User: Which surface of ribokinase from Enterobacteriaceae does this nanobody cover?

Target: MTISADLLSPQRPIVVIGAAFGDIILHLDALPQSGSDVSARDGGRQIGGCAFNVARALSRLELFPINAIPVGNGDWGQAVAQKMALENLPVLLRHPTHDNGWCLALVEASKERTFITIEGCDSTGLMNY

Starting nanobody: QVQLQESGGGLVQAGGSLRLSCAASGQTSSIYLMGWFRQAPGKEREFVALIGRSDGFTYYADSVQGRFTISRDNAETTVYLQMNSLKPEDTAVYYCAAIVPLSPSAAIGVIYWGQGTQVTVSS

Here is the predicted structure of the unmutated complex.
Amino acid sequence: MTISADLLSPQRPIVVIGAAFGDIILHLDALPQSGSDVSARDGGRQIGGCAFNVARALSRLELFPINAIPVGNGDWGQAVAQKMALENLPVLLRHPTHDNGWCLALVEASKERTFITIEGCDSTGLMNY
Amino acid sequence: QVQLQESGGGLVQAGGSLRLSCAASGQTSSIYLMGWFRQAPGKEREFVALIGRSDGFTYYADSVQGRFTISRDNAETTVYLQMNSLKPEDTAVYYCAAIVPLSPSAAIGVIYWGQGTQVTVSS
Repeated sequence: MTISADLLSPQRPIVVIGAAFGDIILHLDALPQSGSDVSARDGGRQIGGCAFNVARALSRLELFPINAIPVGNGDWGQAVAQKMALENLPVLLRHPTHDNGWCLALVEASKERTFITIEGCDSTGLMNY
Repeated sequence: QVQLQESGGGLVQAGGSLRLSCAASGQTSSIYLMGWFRQAPGKEREFVALIGRSDGFTYYADSVQGRFTISRDNAETTVYLQMNSLKPEDTAVYYCAAIVPLSPSAAIGVIYWGQGTQVTVSS
């Protein structure tokens, strides 16, 4: 069921806040020991984030949210902006100096996952009071 | 609940300057982003500028970048919009806006609006 645009006026719009971030997925037999040189299989790159998934869902329901997810000033920001354009989510907050954050996901043959995170524009002042 | 009170609008000649102020009251510690949208007659309300409450990062619409400066008083919950090099197309009602998360980790927020202040730029 599609919710009518008359229920969501410019005076009472839904706002989406939070993060969009990059994921780099590497498949390994085991985590490397310090100082070693190992090979991995490329598991791909993705744009993630709970806030982005919420914004996408709202746009597909024709609810036209205000998109307050920061878009970074670099390669990840370009990828995020492209995904947002495909989903009819206008980019509102272009961060002047910082790129979006990203995560390196190391997936072992055992299916254990280890994460290494680089914080970005969405983590430097969001929710900080 | 957050209440917003704008001031500083008026009539100015093209090329002139105005400074808008917006004071927030109520549950102001919950504000995440604060700033300004504007609405010209017959048009949709459009983003102008926002500032992050904690980190102070500023965001501008392309149409005002380099001409408008948003700032805030760190001791108060007041934001300012310095509007320089004003053009007739800047004529609009300017609405103060505050974006507040529904909860500390929520991806959904609400926006609170002021009553609006008229800015008219004559040629």

Advisor: A largely hydrophobic patch. CDR3 pairs its backbone with target Val15 and Ile17 and reaches a helix at Ala51 and Val54, while CDR2 and the framework cover target Leu92 to His95. Numbering is sequential along each chain. All structures and outcomes here are computed, with nothing measured experimentally.

User: Each trial alters the best design so far. What does P101K/A107P/I111A do?

Advisor: Binder Pro101 touches target Ile17, Ala107 the helix and Ile17 backbone, and Ile111 target Pro13 and Val15. Predicted affinity holds level. The pose shifts, and a new backbone hydrogen bond from Ala111 to target Pro13 may offset lost packing.

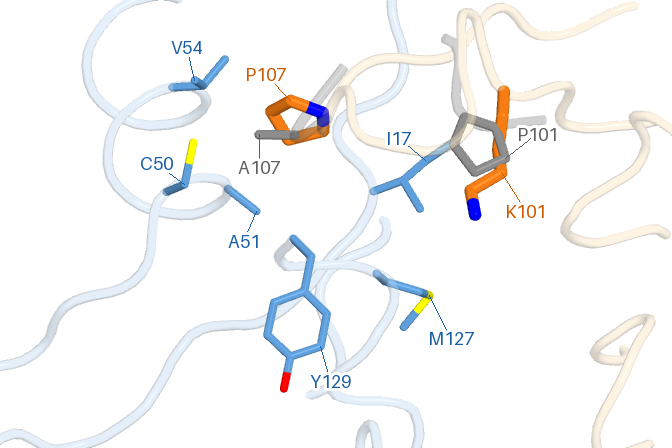
A107P and P101K near target Ile17 and Val54, with old side chains gray, new ones orange and target residues blue. Here and below, any dashes link polar atoms that lie close in one sampled model; some don't hold up in repeat predictions, and the text doesn't count them.

User: And I31V/Y59R?

Advisor: Binder Ile31 has no regular partner, while Tyr59 lies against target Leu93, Arg94 and His95. The design ranks far worse. It cannot be placed reliably, perhaps because arginine sacrifices aromatic packing and brings positive charge near target Arg94.

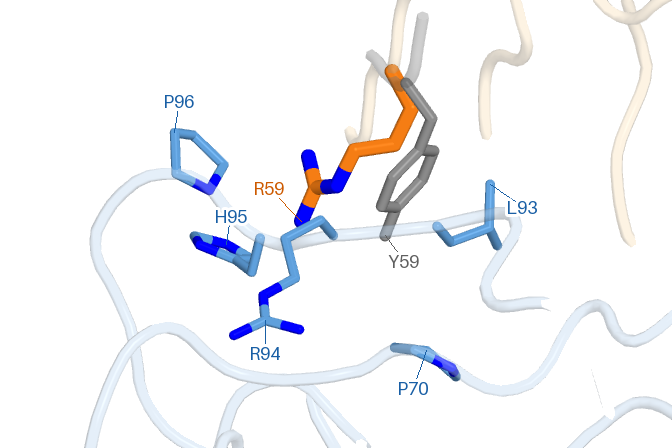
Y59R beside target Leu93, Arg94 and His95.

User: What about I31M/P104M/G109Y?

Advisor: Binder Ile31 is free, Pro104 grazes target Met127, and Gly109 hydrogen-bonds to the target's Val15 backbone. Binding becomes far less likely, by the model. No dependable arrangement emerges; tyrosine may be too bulky where the backbones meet.

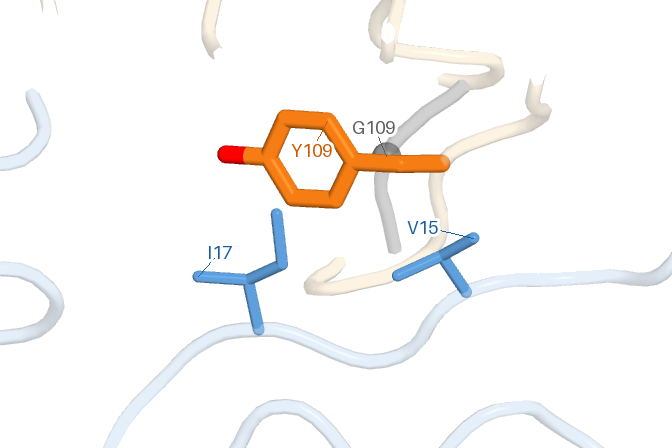
G109Y beside target Val15 and Ile17.

User: How does S29F/Y32N/A106G fare?

Advisor: Binder Ser29 has no stable contact, Tyr32 rests on target Ile17 and Leu126, and Ala106 brushes Ile17. Predicted affinity falls. Asn32 hydrogen-bonds to the target's Leu126 backbone but leaves Ile17, and binder Pro101 gains target Tyr129. These mixed contacts identify no clear cause.

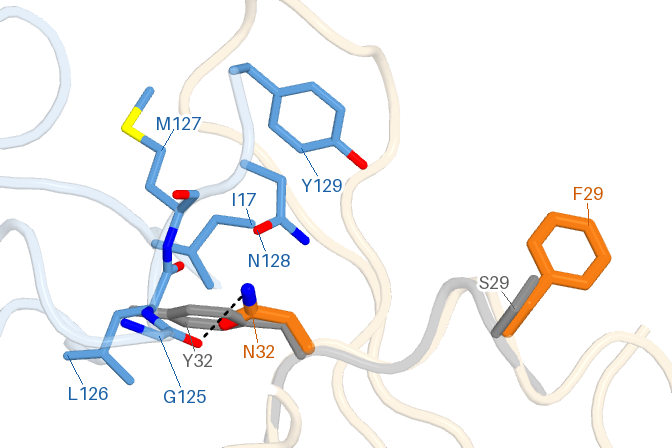
Y32N and S29F with target Ile17, Leu126 and Tyr129.

User: And Y32R/P104L?

Advisor: Binder Tyr32 touches target Ile17 and Leu126, and Pro104 skims target Met127. The ranking hardly moves. Arg32 only grazes Leu126, Leu104 is free, and binder Ile108 loses target Ile14, so the tyrosine's packing seems dispensable.

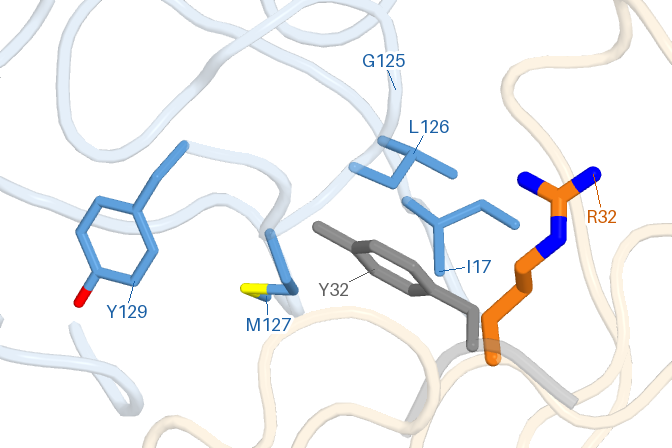
Y32R near target Ile17 and Leu126.

User: What happens with S54G/S103V/I111R?

Advisor: Neither binder serine holds the target, while Ile111 covers target Pro13 and Val15. This is expected to be a much weaker binder. Arg111 keeps both partners and adds target Ile66, but the pose shifts. A charge probably suits that nonpolar patch poorly.

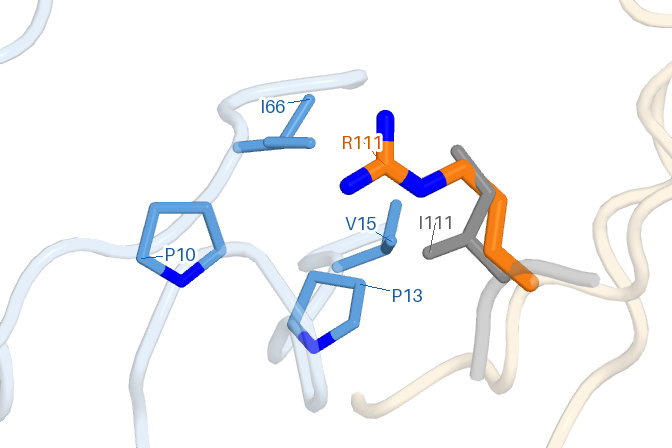
I111R among target Pro13, Val15 and Ile66.

User: And Y32F/G109A?

Advisor: Binder Tyr32 meets target Ile17 and Leu126; Gly109 offers only its backbone bond to target Val15. Predicted affinity is about unchanged. Ala109 keeps the bond and adds packing against Val15 and Ile17, while Phe32 loses Leu126, so the effects may cancel.

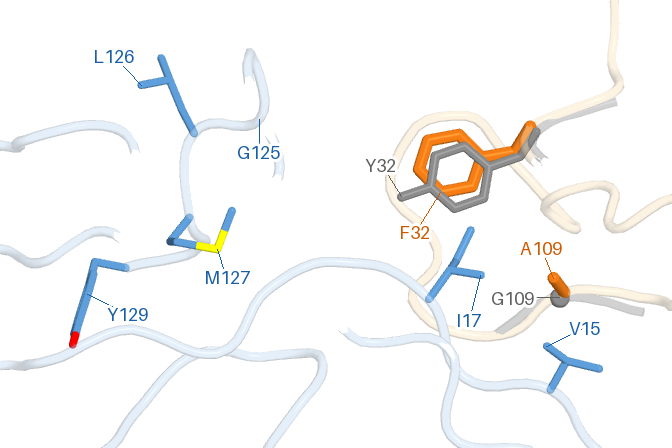
Y32F and G109A with target Val15, Ile17 and Leu126.

User: What about S29L/A107G/I108V?

Advisor: Binder Ser29 is free, Ala107 touches target Ala51 and Val54, and Ile108 target Ile14 and Val54. The design ranks worse. Gly107 retains the backbone bond but loses the helix, and Val108 makes only glancing contacts. Packing rearranges elsewhere, but the smaller side chains probably leave this surface underfilled.

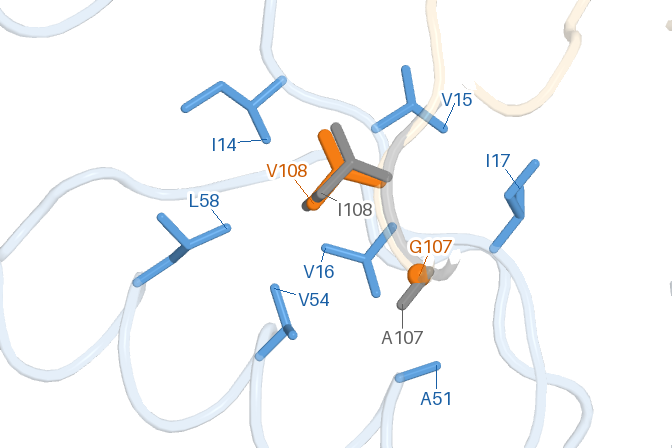
A107G and I108V near target Ile14, Ala51 and Val54.

User: And L33F/A107V/I108L?

Advisor: Binder Leu33 just reaches target Ala68 and Leu93, Ala107 and Ile108 share the helix, and Ile108 also meets target Ile14. Binding is about as likely, by the model. Phe33 settles against Ala68 and Leu93, Val107 keeps its partners, and Leu108 loses Ile14, possibly an even trade.

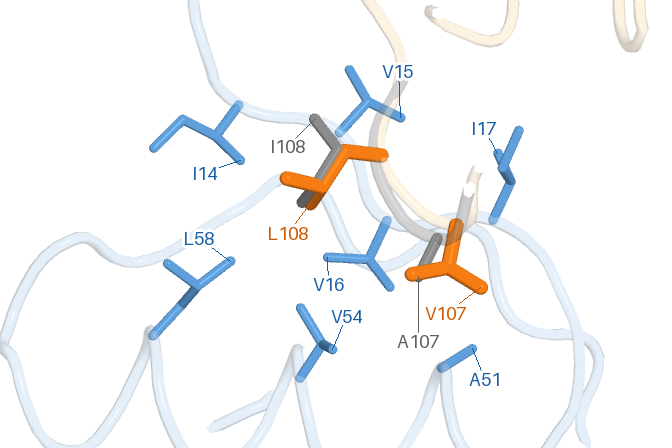
A107V and I108L beside target Ile14, Ala51 and Val54.

User: How does S105Y/I108D do?

Advisor: Binder Ser105 brushes target Met127, and Ile108 sits against target Ile14 and Val54. Predicted affinity falls sharply. The nanobody's placement becomes uncertain, plausibly because burying aspartate against hydrophobic residues is costly.

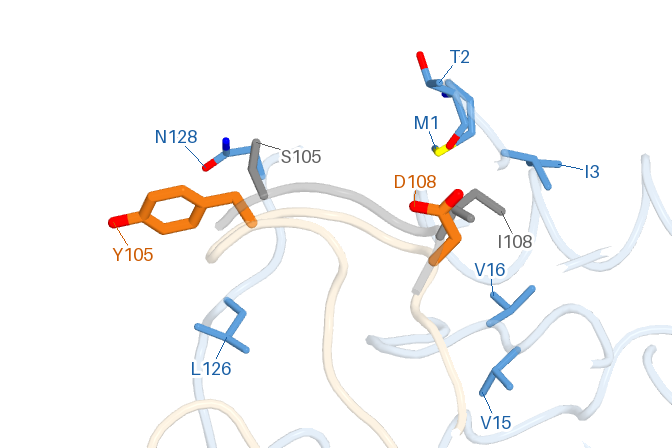
I108D and S105Y with target Val15, Val16 and Leu126.

User: And A107V/G109A?

Advisor: Binder Ala107 touches the helix, and it and Gly109 bond to the backbone of target Ile17 and Val15, respectively. The pair ranks better and is carried forward. Both bonds survive, Val107 keeps the helix, and Ala109 adds packing against Val15 and Ile17. Slightly larger nonpolar groups probably fit more snugly, though neither change is tested alone.

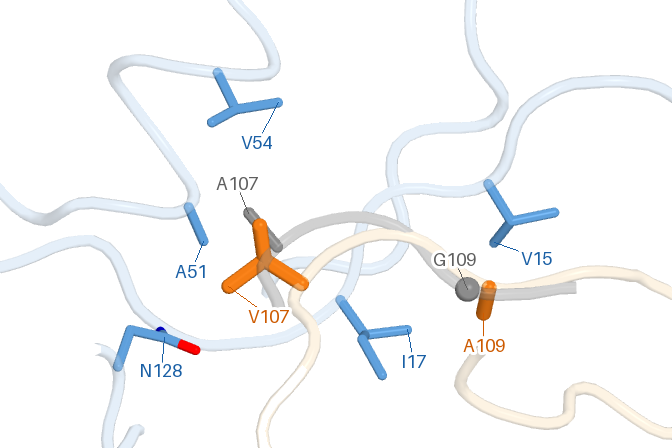
A107V and G109A with target Val15, Ile17, Ala51 and Val54.

User: What does S105I/A109F do?

Advisor: Binder Ser105 now has no lasting contact, while Ala109 lies against target Val15 and Ile17. The result ranks far worse than the best design so far. Phe109 keeps those contacts, but the pose shifts, gaining target Leu126 and Tyr129 while binder Phe57, Pro101 and Ile108 lose packing. The ring may force the nanobody aside.

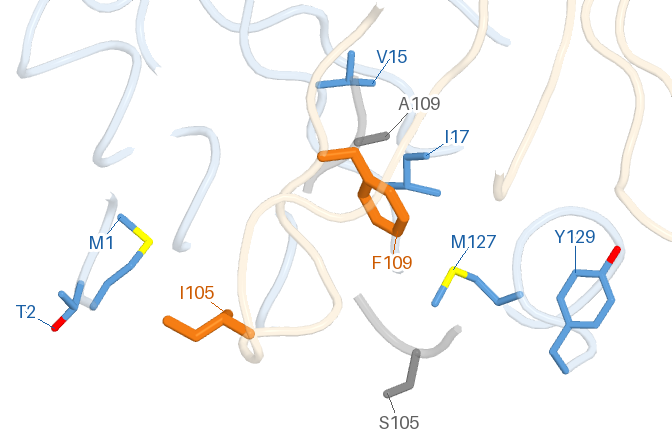
A109F and S105I near target Val15, Ile17 and Met127.

User: And A109P/Y112F?

Advisor: Binder Ala109 bonds to the target's Val15 backbone, and Tyr112 grazes target Arg12. A much weaker binder is expected. The pose shifts, Phe112 is free, and Pro109 retains packing but loses the bond, probably because proline has no backbone NH to donate.

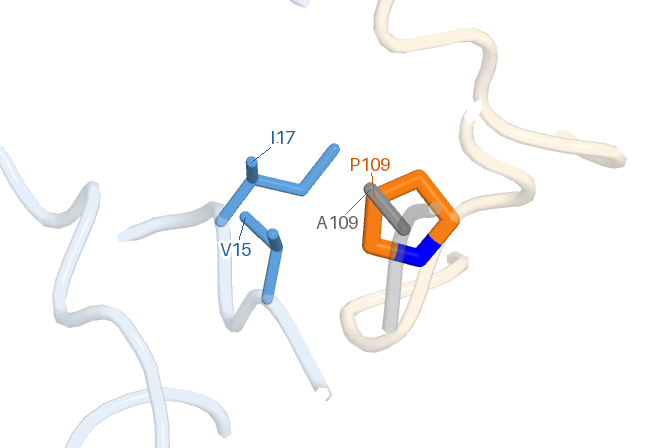
A109P beside target Val15 and Ile17.

User: What about S105G/I108L/V110Y?

Advisor: Binder Ser105 is free, Ile108 touches target Ile14, and Val110 skims target Arg12 and Val15. The ranking stays about level. Leu108 makes only light contacts, while Tyr110 reaches target Leu7, which may compensate.

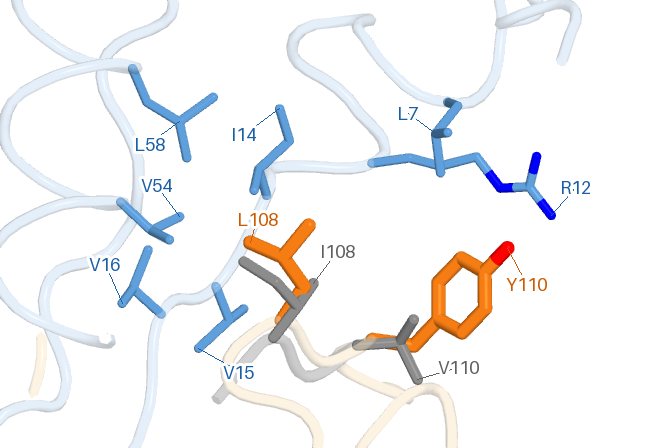
I108L and V110Y with target Leu7, Ile14 and Val54.

User: And Y32G/V107I/A109S?

Advisor: Binder Tyr32 touches target Ile17, Val107 the helix, and Ala109 target Val15 and Ile17. By the model, binding is far less likely. There is no trustworthy pose to inspect. Isoleucine could crowd the helix, serine could bury a hydroxyl, or glycine could loosen CDR1.

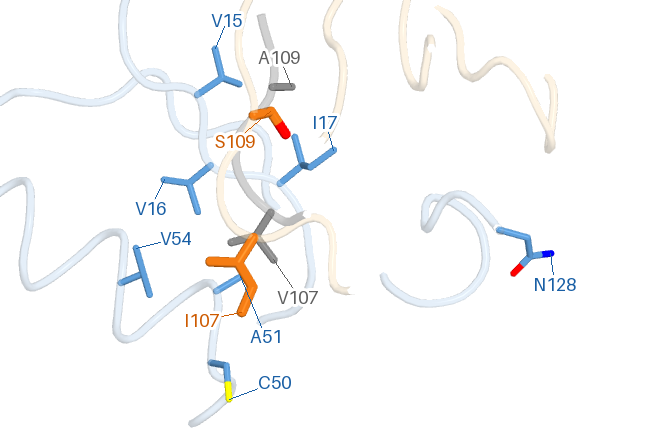
V107I and A109S near target Val15, Ile17 and Val54.

User: How does Y59N/S105Y/A109V fare?

Advisor: Binder Tyr59 covers target Leu93 to His95, Ser105 is free, and Ala109 meets target Val15 and Ile17. Predicted affinity drops steeply. No convincing complex forms; losing the ring at 59 or adding a branched side chain at 109 could each be responsible.

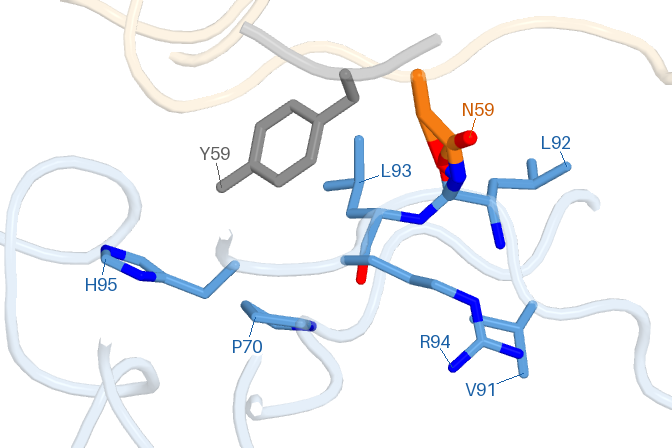
Y59N beside target Pro70, Leu93 and His95.

User: And Y32E/F57Y/S105G?

Advisor: Binder Tyr32 rests on target Ile17, Phe57 on target His95, and Ser105 is free. It ranks about the same. Glu32 still touches Ile17, and Tyr57 keeps His95 while adding target Leu126, suggesting that these positions tolerate polar groups.

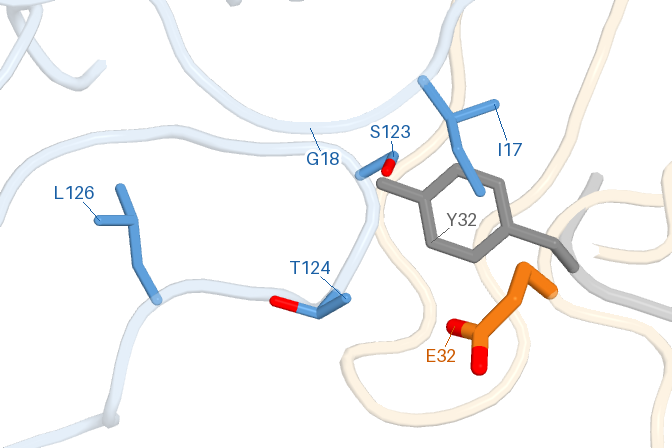
Y32E near target Ile17 and Leu126.

User: What about L33Y/F57V/I111L?

Advisor: Binder Leu33 grazes target Ala68 and Leu93, Phe57 touches target His95, and Ile111 covers target Pro13 and Val15. Predicted affinity rises, and all three changes are kept. Tyr33 lies against target Ile17, Ala68 and Leu93 and hydrogen-bonds to the Ala68 backbone. Val57 adds target Pro96, Leu111 keeps its partners, and binder Ala109 loses its packing against Val15. Tyrosine's ring and hydroxyl offer a plausible explanation, but their contribution is not isolated.

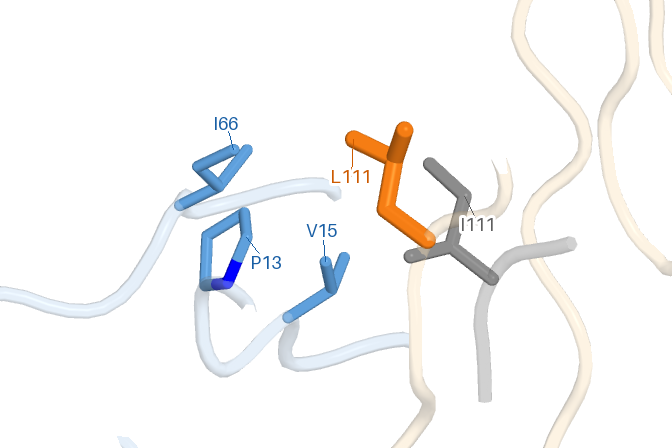
I111L among target Pro13, Val15 and Ile66.

User: Which design is best overall?

Advisor: The one carrying L33Y/F57V/A107V/G109A/I111L, which ranks far better than the start and has a confidently predicted interface.

Its sequence: QVQLQESGGGLVQAGGSLRLSCAASGQTSSIYYMGWFRQAPGKEREFVALIGRSDGVTYYADSVQGRFTISRDNAETTVYLQMNSLKPEDTAVYYCAAIVPLSPSAVIAVLYWGQGTQVTVSS

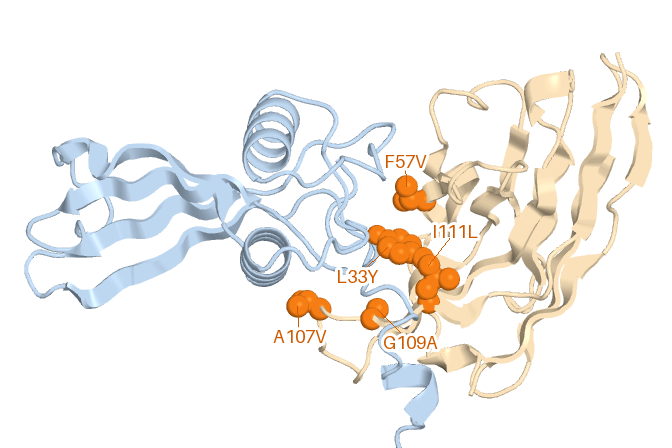
The whole final complex, with the target pale blue, the binder pale orange and side chains that differ from the start as orange spheres.

User: What does this target want from a binder?

Advisor: The predictions favor a CDR3 whose positions 107 and 109 pair with the backbone of target Ile17 and Val15, surrounded by closely fitting nonpolar side chains. That means valine at 107 against the helix, alanine at 109, and isoleucine or leucine at 108 and 111, near target Val54 and Pro13 respectively.

Around target Leu93, the favored design uses the rings of binder Tyr33, Phe47 and Tyr59, with Tyr33 also bonding to target Ala68 and Val57 covering target His95 and Pro96. Binder position 32 appears more forgiving, accepting phenylalanine, arginine or glutamate.

The predictions disfavor bulk or proline at 109, charge at 108 or 111, shrinking 107 and 108 together, and trading Tyr59 for arginine or asparagine. Because every trial combines changes, these preferences remain inferences.